# Fitting an antibody to an acidic surface of Agl13

A surface crowded with carboxylates poses a chemical problem: whatever covers it must make up for the water it strips from those charges. The site studied here, on the probable low-salt glycan biosynthesis epimerase Agl13 of *Haloferax volcanii*, consisted largely of acid-rich loops. The binder was an antibody Fv.

Target sequence: MPNIHDVEVRDLQVNADQRGHLVEVFRSDWDEYEIDPEMSYYSMTYPGVVRAWHRHLEGQIDHFVCPKGRITVGIYDDREDSPTQGELDTFVIGEHNQQVIRIPGDCWHGFKAIGDEPSLLINYPTNLYDYEDPDEERIPYDDDRIPYDWNAEIHG

Starting design: VH: QITLKESGPTLVKPTQTLTLTCTFSGFSLSTSGVGVGWLRQPPGKALEWLALIYWDDDKRYSPSLTSRLTISKDTSKNQVVLKMTNIDPVDTATYYCAHRGWTKYKGVFDYWGQGTLVTVSS VL: QSALTQPASVSGSPGQSITISCTATSSDVGGYNYVSWYQQHPGKAPKLMIFKVSDRPSGISNRFSGSKSGNTASLTISGLQAEDEADYYCSSYTSRSTVFGGGTKLTVL

The two are predicted to dock like this:
């Protein structure tokens, strides 16, 4: 269960056969997704690279899927009126744990490509990207103001 | 070597505004990822965080005291100033300023001043 | 009522190991991997002993160690010595505030 209000996780159905597999990453009849996506994009991220911290202040909701490779998704709730202000969620998703993570855009968020191969991220946000006036705030991935270490050693 | 020193009045009267200055050396508030915090400790009681200011002028205040506190910096003088309004005898405490740097020691106060005792008269 | 709860006091004899606990409520401490511990002798400023749950700053004896389990962080002092007698505070933070525990008085018998 997510710690942060309005963060949601959906397991994706993998439809496999001798040719490979197919995974639906979005359907408009998924009831928990009340606002339809406006666009989709993908990125490839080299192992060890962090893309964080980002947030959006005009109501955008993000949906992260990782069909190739593996990522750690990080979400920190700094929303002024949130019942879960100060909470942190982390999720490991990818080929071996196929999920979509629904992210309230006004939480700080990002991801790190982990493992030894590049990771493919698909996002389907609910707002169009405005090239003339982007709705995006950024702070460094290691900023003191977010109590999270993307590069912490993992001990068994 | 990072050092910090608190200065200001040692005796204040109720209702006055307390002004404390932290003068520091060995770092600059123009450096990204640096901050200075203020804390206090009433005699025989626990440490209490008051306020924090970062190099980019971003500020944080204790929720219980935010209406009474103002923190500011003068980067050219290596100073941080805390003002606390409407002083009351319960504000009698030793006041500390402390360095906040995120690189190796993220989220902590790693260097502290010696502290200054402020007594509020009855 | 601090969001970080510590016992008021602990005691031990020289050479023993003791543990001081620090238990958090979820709302006031952010990701619980940023717990720090400070030592304070009477009349002195606090001194950072442990940060990020278990890391020691340069110059801190390896007799001091930190750990966590769930929402409880622990400071363990092994080979207790007379100079370890002091007050000990745990601390954590969120993007909006820093929180200290109420402190634990360590008495060396």
């Amino acid at each position: 269960m997510p710690n942060i209000h309005d963060v949601e996780v959906r397991d994706l159905q993998v439809n496999a056969d001798q040719r490979g597999h197919l995974v639906e990453v979005f359907r408009s009849d998924w009831d928990e997704y009340e606002i339809d996506p406006e666009m989709s994009y993908y990125s490839m991220t080299y192992p060890g690279v962090v893309r964080a911290w980002h947030r959006h202040l005009e109501g955008q909701i993000d949906h992260f899927v990782c069909p190739k490779g593996r990522i750690t998704v990080g979400i920190y709730d700094d929303r002024e009126d949130s019942p879960t202000q100060g909470e942190l969620d982390t999720f490991v998703i990818g080929e071996h744990n196929q999920q979509v993570i629904r992210i309230p855009g006004d939480c700080w968020h990002g991801f790190k490509a982990i493992g030894d191969e590049p990771s493919l991220l698909i996002n389907y946000p609910t707002n169009l990207y405005d090239y003339e006036d982007p709705d995006e705030e950024r702070i460094p991935y290691d900023d003191d103001r977010i109590p999270y270490d993307w590069n912490a050693e993992i001990h068994g | 070597q990072i050092t910090l020193k608190e200065s200001g009045p040692t005796l204040v009267k109720p209702t006055q505004t307390l002004t404390l200055t932290c003068t520091f050396s060995g770092f600059s508030l123009s450096t990204s990822g640096v901050g200075v915090g203020w804390l206090r400790q009433p005699p025989g009681k626990a440490l209490e965080w008051l306020a924090l200011i970062y190099w980019d002028d971003d500020k944080r205040y204790s929720p219980s005291l935010t209406s009474r506190l103002t923190i500011s910096k003068d980067t050219s003088k290596n100073q941080v100033v805390l003002k606390m309004t409407n002083i009351d005898p319960v504000d009698t405490a030793t006041y500390y300023c402390a360095h906040r740097g995120w690189t190796k020691y993220k989220g902590v106060f790693d260097y502290w001043g010696q502290g200054t005792l402020v007594t509020v008269s009855s | 009522q601090s969001a970080l709860t510590q016992p008021a006091s602990v005691s031990g004899s020289p050479g023993q190991s003791i543990t001081i606990s620090c238990t958090a409520t979820s709302s006031d401490v952010g990701g619980y991997n940023y717990v720090s511990w400070y030592q304070q002798h009477p009349g002195k400023a606090p001194k950072l002993m442990i940060f990020k749950v278990s890391d020691r700053p340069s110059g801190i004896s390896n007799r001091f160690s930190g750990s966590k389990s769930g929402n409880t962080a622990s400071l363990t002092i092994s080979g207790l010595q007379a100079e370890d007698e002091a007050d000990y505070y745990c601390s954590s933070y969120t993007s909006r505030s820093t929180v200290f525990g109420g402190g634990t008085k360590l008495t060396v018998l």

Every structure, and every gain, loss or tie, was estimated by computation rather than measured. Each step mutated the best design so far, the template. Numbering is sequential along each chain; binder residues are marked heavy or light, and unmarked residues belong to Agl13.

## 1. Heavy W102Y/T103G

In CDR-H3, heavy Trp102 rested against Asp143 and Asp144, while heavy Thr103 had no stable partner. In silico, the pair sharply lowered affinity, and the starting design stayed. No reliable binding mode emerged, possibly because glycine made the loop too flexible.

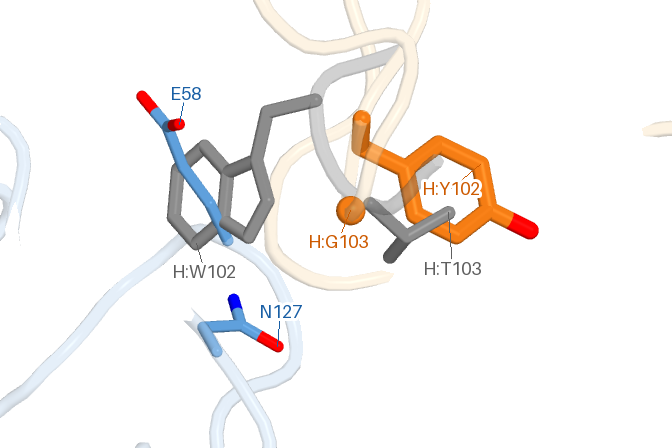
Heavy W102Y/T103G near Glu58 and Asn127, with the old binder overlaid on the new pose (old side chains gray, new orange, target residues blue). Here and below, any dashes link polar atoms that lie close in one sampled model; some don't hold up in repeat predictions, and the text doesn't count them.

## 2. Heavy Y54T and light Y93H

Heavy Tyr54 in CDR-H2 hydrogen-bonded to Asp144 and lay against it and Arg145; light Tyr93 in CDR-L3 bonded to the Asp144 backbone and covered Pro147. With these mutations, engagement was predicted to be severely impaired, and both were discarded. The binder could not be placed confidently. The smaller side chains presumably lacked tyrosine's reach, though either mutation could have been responsible.

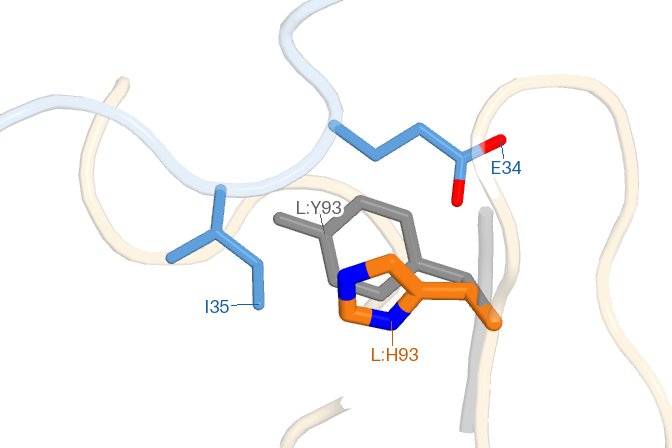
Light Y93H near Glu34 and Ile35, with the old binder overlaid on the new pose.

## 3. Heavy W102Y/T103P and light S95G

The two heavy positions of step 1 changed alongside light Ser95, which hydrogen-bonded to Tyr76 and Asp78 from CDR-L3. Predicted binding was better than the template's, and all three mutations were kept.

Heavy Tyr102 retained tryptophan's packing and added a hydrogen bond to Asp142. Light Gly95 lost serine's bonds, but heavy Arg60 gained a salt bridge to Asp78. Heavy Pro103, without a steady contact, may have stiffened the loop, suggesting that glycine rather than tyrosine was the difficulty in step 1.

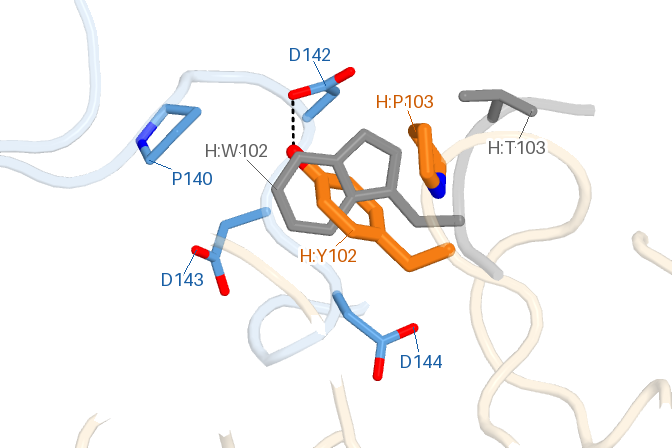
Heavy W102Y/T103P beside Pro140, Asp142, Asp143 and Asp144.

## 4. Heavy G33N and light G95S

Heavy Gly33 in CDR-H1 had no lasting contact, and light Gly95 only grazed Tyr76, Arg145 and Pro147. The mutations lowered computed affinity and were dropped. Serine recovered its hydrogen bonds, while heavy Arg60 lost Asp78. That trade may have been unfavorable, or heavy Asn33, which gained no partner, may have strained its loop.

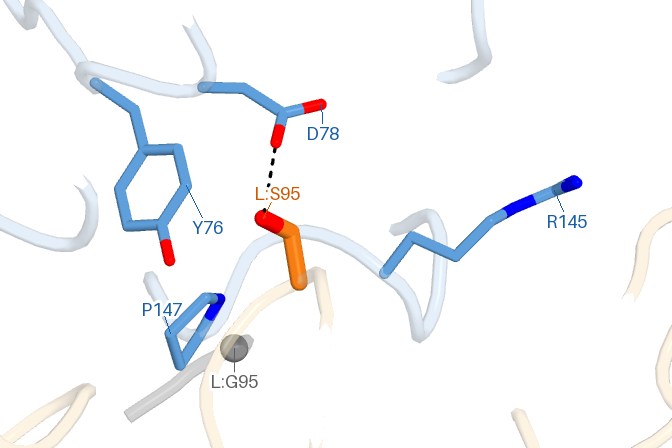
Light G95S among Tyr76, Asp78, Arg145 and Pro147.

## 5. Heavy R100E

Heavy Arg100 in CDR-H3 formed a salt bridge with Asp144 and packed against it. With glutamate there, predicted engagement was greatly impaired, so arginine stayed. The complex had no dependable arrangement, probably because this single mutation turned attraction to Asp144 into repulsion.

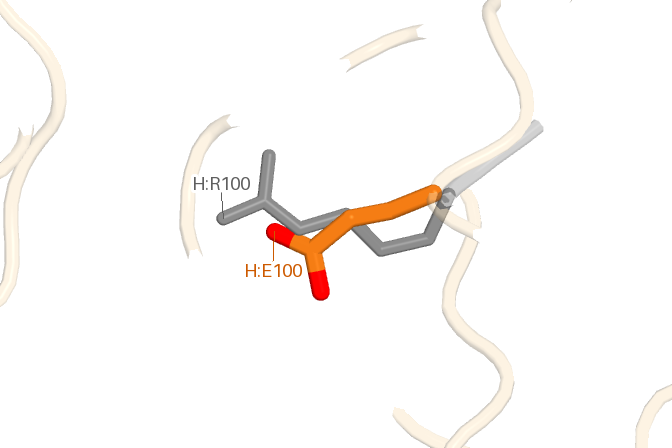
Heavy R100E, with the old binder overlaid on the new pose and no target residue near enough to draw.

## 6. Light G30K/G31A

Neither CDR-L1 glycine touched the target consistently. Modelled binding after mutation was on par with that of the template, which was retained. Neither new side chain found a partner. Light Tyr32 gained hydrogen bonds to the Glu87 and Leu88 backbones, without evident benefit.

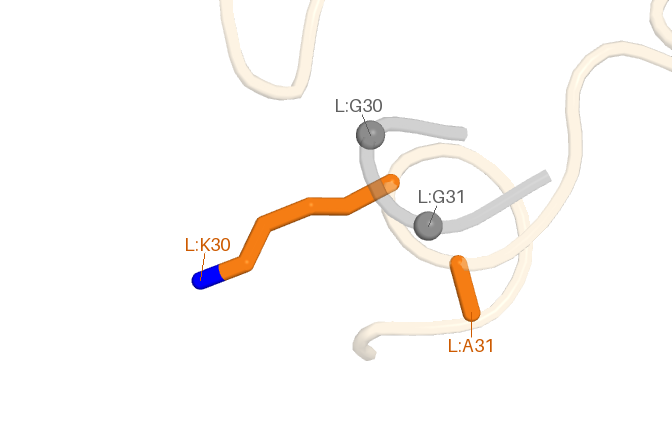
Light G30K/G31A, with no target residue near enough to draw.

## 7. Light G31A

Light Gly31, lacking a steady contact, was now replaced alone. In silico, affinity was essentially unaltered, and the template stood. Light Tyr32 reached Gly86 and Glu87 while heavy Arg60 lost Asp78, changes that may have cancelled.

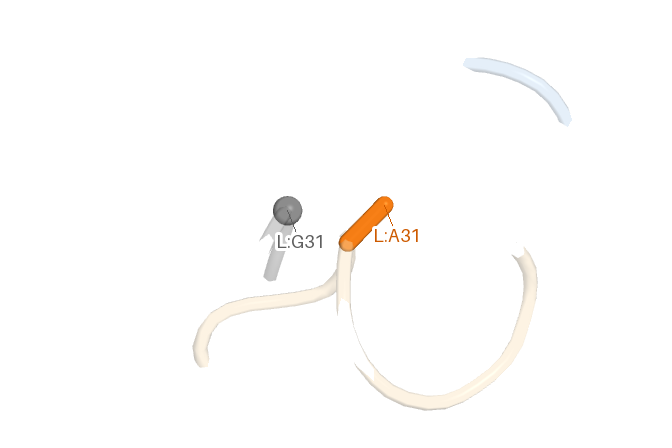
Light G31A, with no target residue within drawing range.

## 8. Heavy K104G and light N33K/G95S

Heavy Lys104 in CDR-H3 and light Asn33 in CDR-L1 had no stable partners; light Gly95 brushed Tyr76, Arg145 and Pro147. With all three mutations, engagement was predicted to be enhanced, and this became the template.

Light Lys33 lay against Leu88 and Pro147, light Gly31 formed a backbone hydrogen bond with Gly86, and light Tyr34 bonded to the Asp149 backbone. Light Ser95 regained its bonds, whereas heavy Arg60 lost Asp78 and heavy Tyr102 lost Asp142. Lysine plausibly suited this patch by offering a long hydrocarbon stem and a positive charge near acidic loops, but its effect was not isolated.

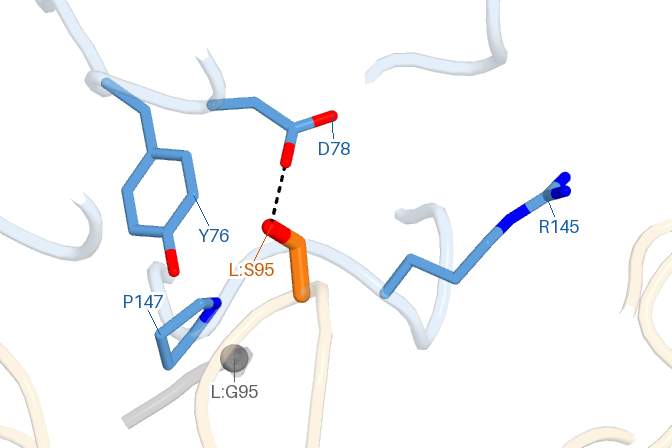
Light G95S beside Tyr76, Asp78, Arg145 and Pro147.

## 9. Heavy Y102W and light G31A/S97N

Light Gly31 bonded to the Gly86 backbone, while neither heavy Tyr102 nor light Ser97 in CDR-L3 now held a steady contact. Predicted binding was probably worse than the template's, and nothing was kept. Light Ala31 packed against Gly86 without the hydrogen bond, a possible cost. The other new residues found no partner, although heavy Arg60 recovered Asp78.

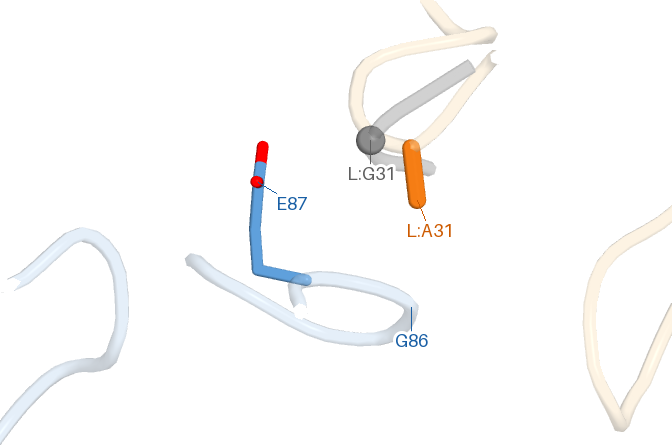
Light G31A beside Gly86 and Glu87.

## 10. Heavy Y102R and light K33N

Heavy Tyr102 had no regular partner, whereas light Lys33 covered Leu88 and Pro147. The pair lowered affinity in silico and was rejected. Neither replacement engaged the target, and light Gly31 lost its bond to Gly86. Losing lysine's packing was a likely cause, which an unpaired positive charge elsewhere apparently could not offset.

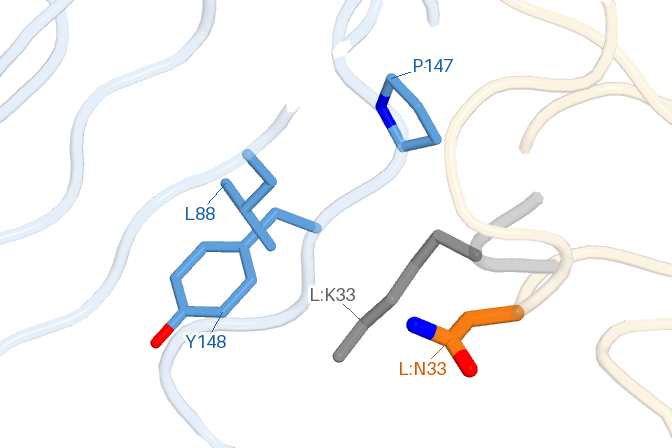
Light K33N beside Leu88, Pro147 and Tyr148.

## 11. Light G31A/S97N/T98Q

Of these residues, only light Gly31 held the target, through Gly86. With the mutations, engagement was expected to be preserved, and the template remained. Light Ala31 merely skimmed Gly86 and Glu87, light Lys33 lost Pro147, and light Asp28 approached the like-charged Glu87. The renewed salt bridge from heavy Arg60 to Asp78 may have compensated.

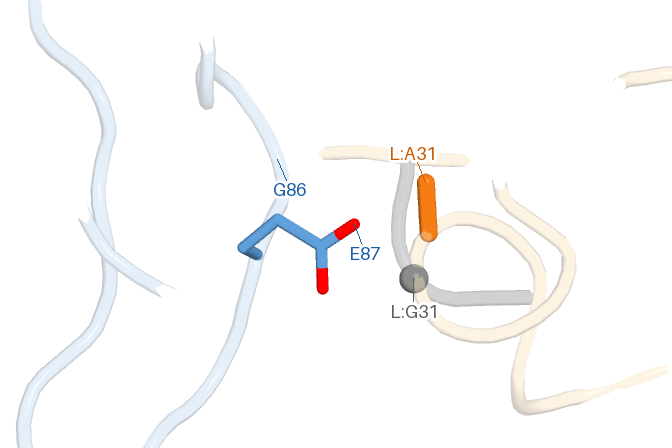
Light G31A near Gly86 and Glu87.

## 12. Light G31N/S97N

Light Gly31, bonded to Gly86, again changed with the uninvolved light Ser97. Computed binding was worse than the template's, and the pair was set aside. Light Asn31 nevertheless hydrogen-bonded to Glu87 and the Leu88 backbone, and heavy Arg60 reached Asp78. These contacts did not explain the decline; dehydrating the amide perhaps cost more than its bonds returned.

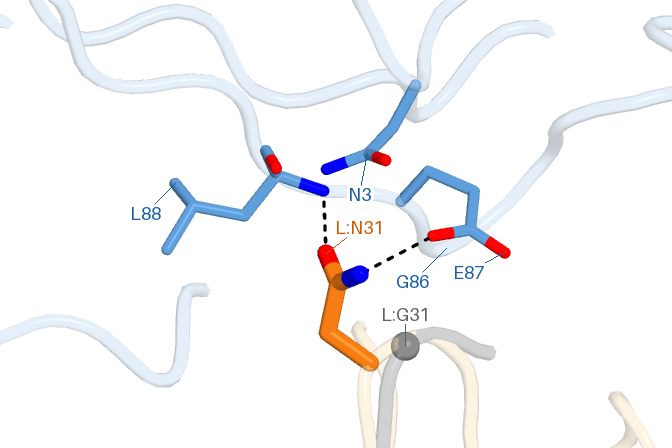
Light G31N among Asn3, Gly86, Glu87 and Leu88.

## 13. Light S27K/K33N/S97N

Neither serine had a stable contact, while light Lys33 rested on Leu88 and Pro147. The mutations reduced modelled affinity and were not retained. Light Lys27 in CDR-L1 scarcely reached Glu87. As in step 10, the packing of light Lys33 and the bond from light Gly31 to Gly86 both vanished, strengthening the case for that lysine.

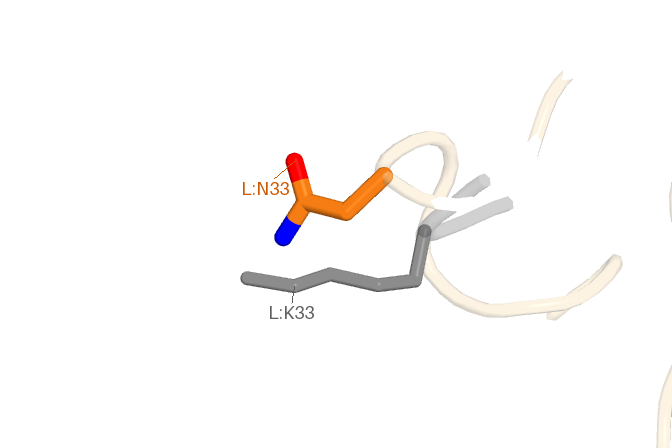
Light K33N, with the old binder overlaid on the new pose and no target residue within drawing range.

## 14. Heavy K59E/T66K and light G31I/S97N

Heavy Lys59 in CDR-H2, heavy Thr66 in the framework and light Ser97 lacked steady contacts; light Gly31 bonded to Gly86. With these mutations, predicted engagement was slightly enhanced, and all four were adopted.

Heavy Lys66 formed a salt bridge with Glu80, heavy Arg60 regained Asp78, and light Ile31 packed against Gly86 and Glu87. Heavy Glu59 and light Asn97 found no partners. Charge pairing and nonpolar packing may together have outweighed the lost backbone bond, but no single mutation could be credited.

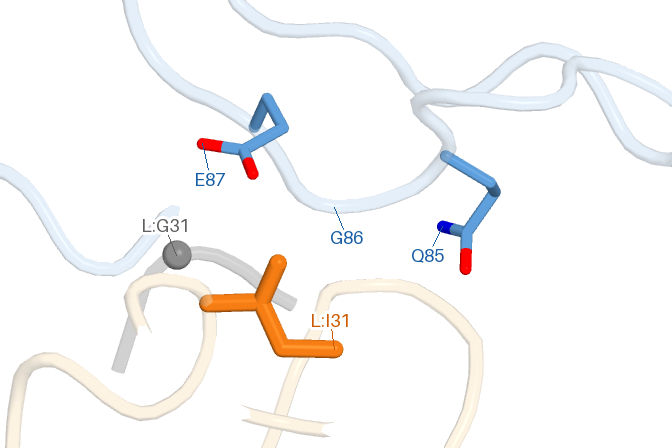
Light G31I beside Gln85, Gly86 and Glu87.

## The resulting design and what the site favored

Step 14 gave the best design, predicted to bind far better than the start. It carried heavy K59E/T66K/W102Y/T103P/K104G and light G31I/N33K/S97N.

Final design: VH: QITLKESGPTLVKPTQTLTLTCTFSGFSLSTSGVGVGWLRQPPGKALEWLALIYWDDDERYSPSLKSRLTISKDTSKNQVVLKMTNIDPVDTATYYCAHRGYPGYKGVFDYWGQGTLVTVSS VL: QSALTQPASVSGSPGQSITISCTATSSDVGIYKYVSWYQQHPGKAPKLMIFKVSDRPSGISNRFSGSKSGNTASLTISGLQAEDEADYYCSSYTSRNTVFGGGTKLTVL

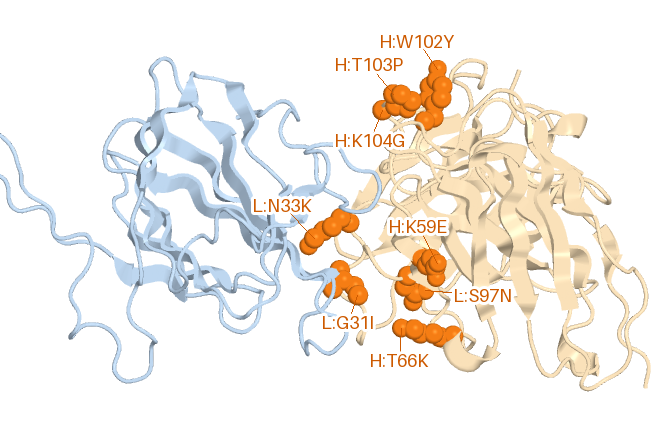
The final complex, with the target pale blue, the binder pale orange and side chains differing from the start as orange spheres.

The predictions favored a core built around Asp144: a positive side chain at heavy 100, the clearest single requirement, and tyrosines at heavy 54 and light 93, tested only together. Heavy Asp56 and heavy Asp58 paired with Arg145, heavy Lys106 bonded to the target backbone, light Lys52 met Asp149 and light Arg96 met Asp78, although none of these was varied.

At the margins, the favored combinations included lysine at light 33 over Leu88 and Pro147, lysine at heavy 66 opposite Glu80, isoleucine at light 31 and proline at heavy 103. Both serine and glycine at light 95 appeared in improved designs.

The predictions argued against an acid facing Asp144 and against shortening both core tyrosines. Less certainly, they disfavored glycine at heavy 103 and asparagine at light 31 or light 33. Added positive charge or extra hydrogen bonds did not by themselves ensure better predicted binding.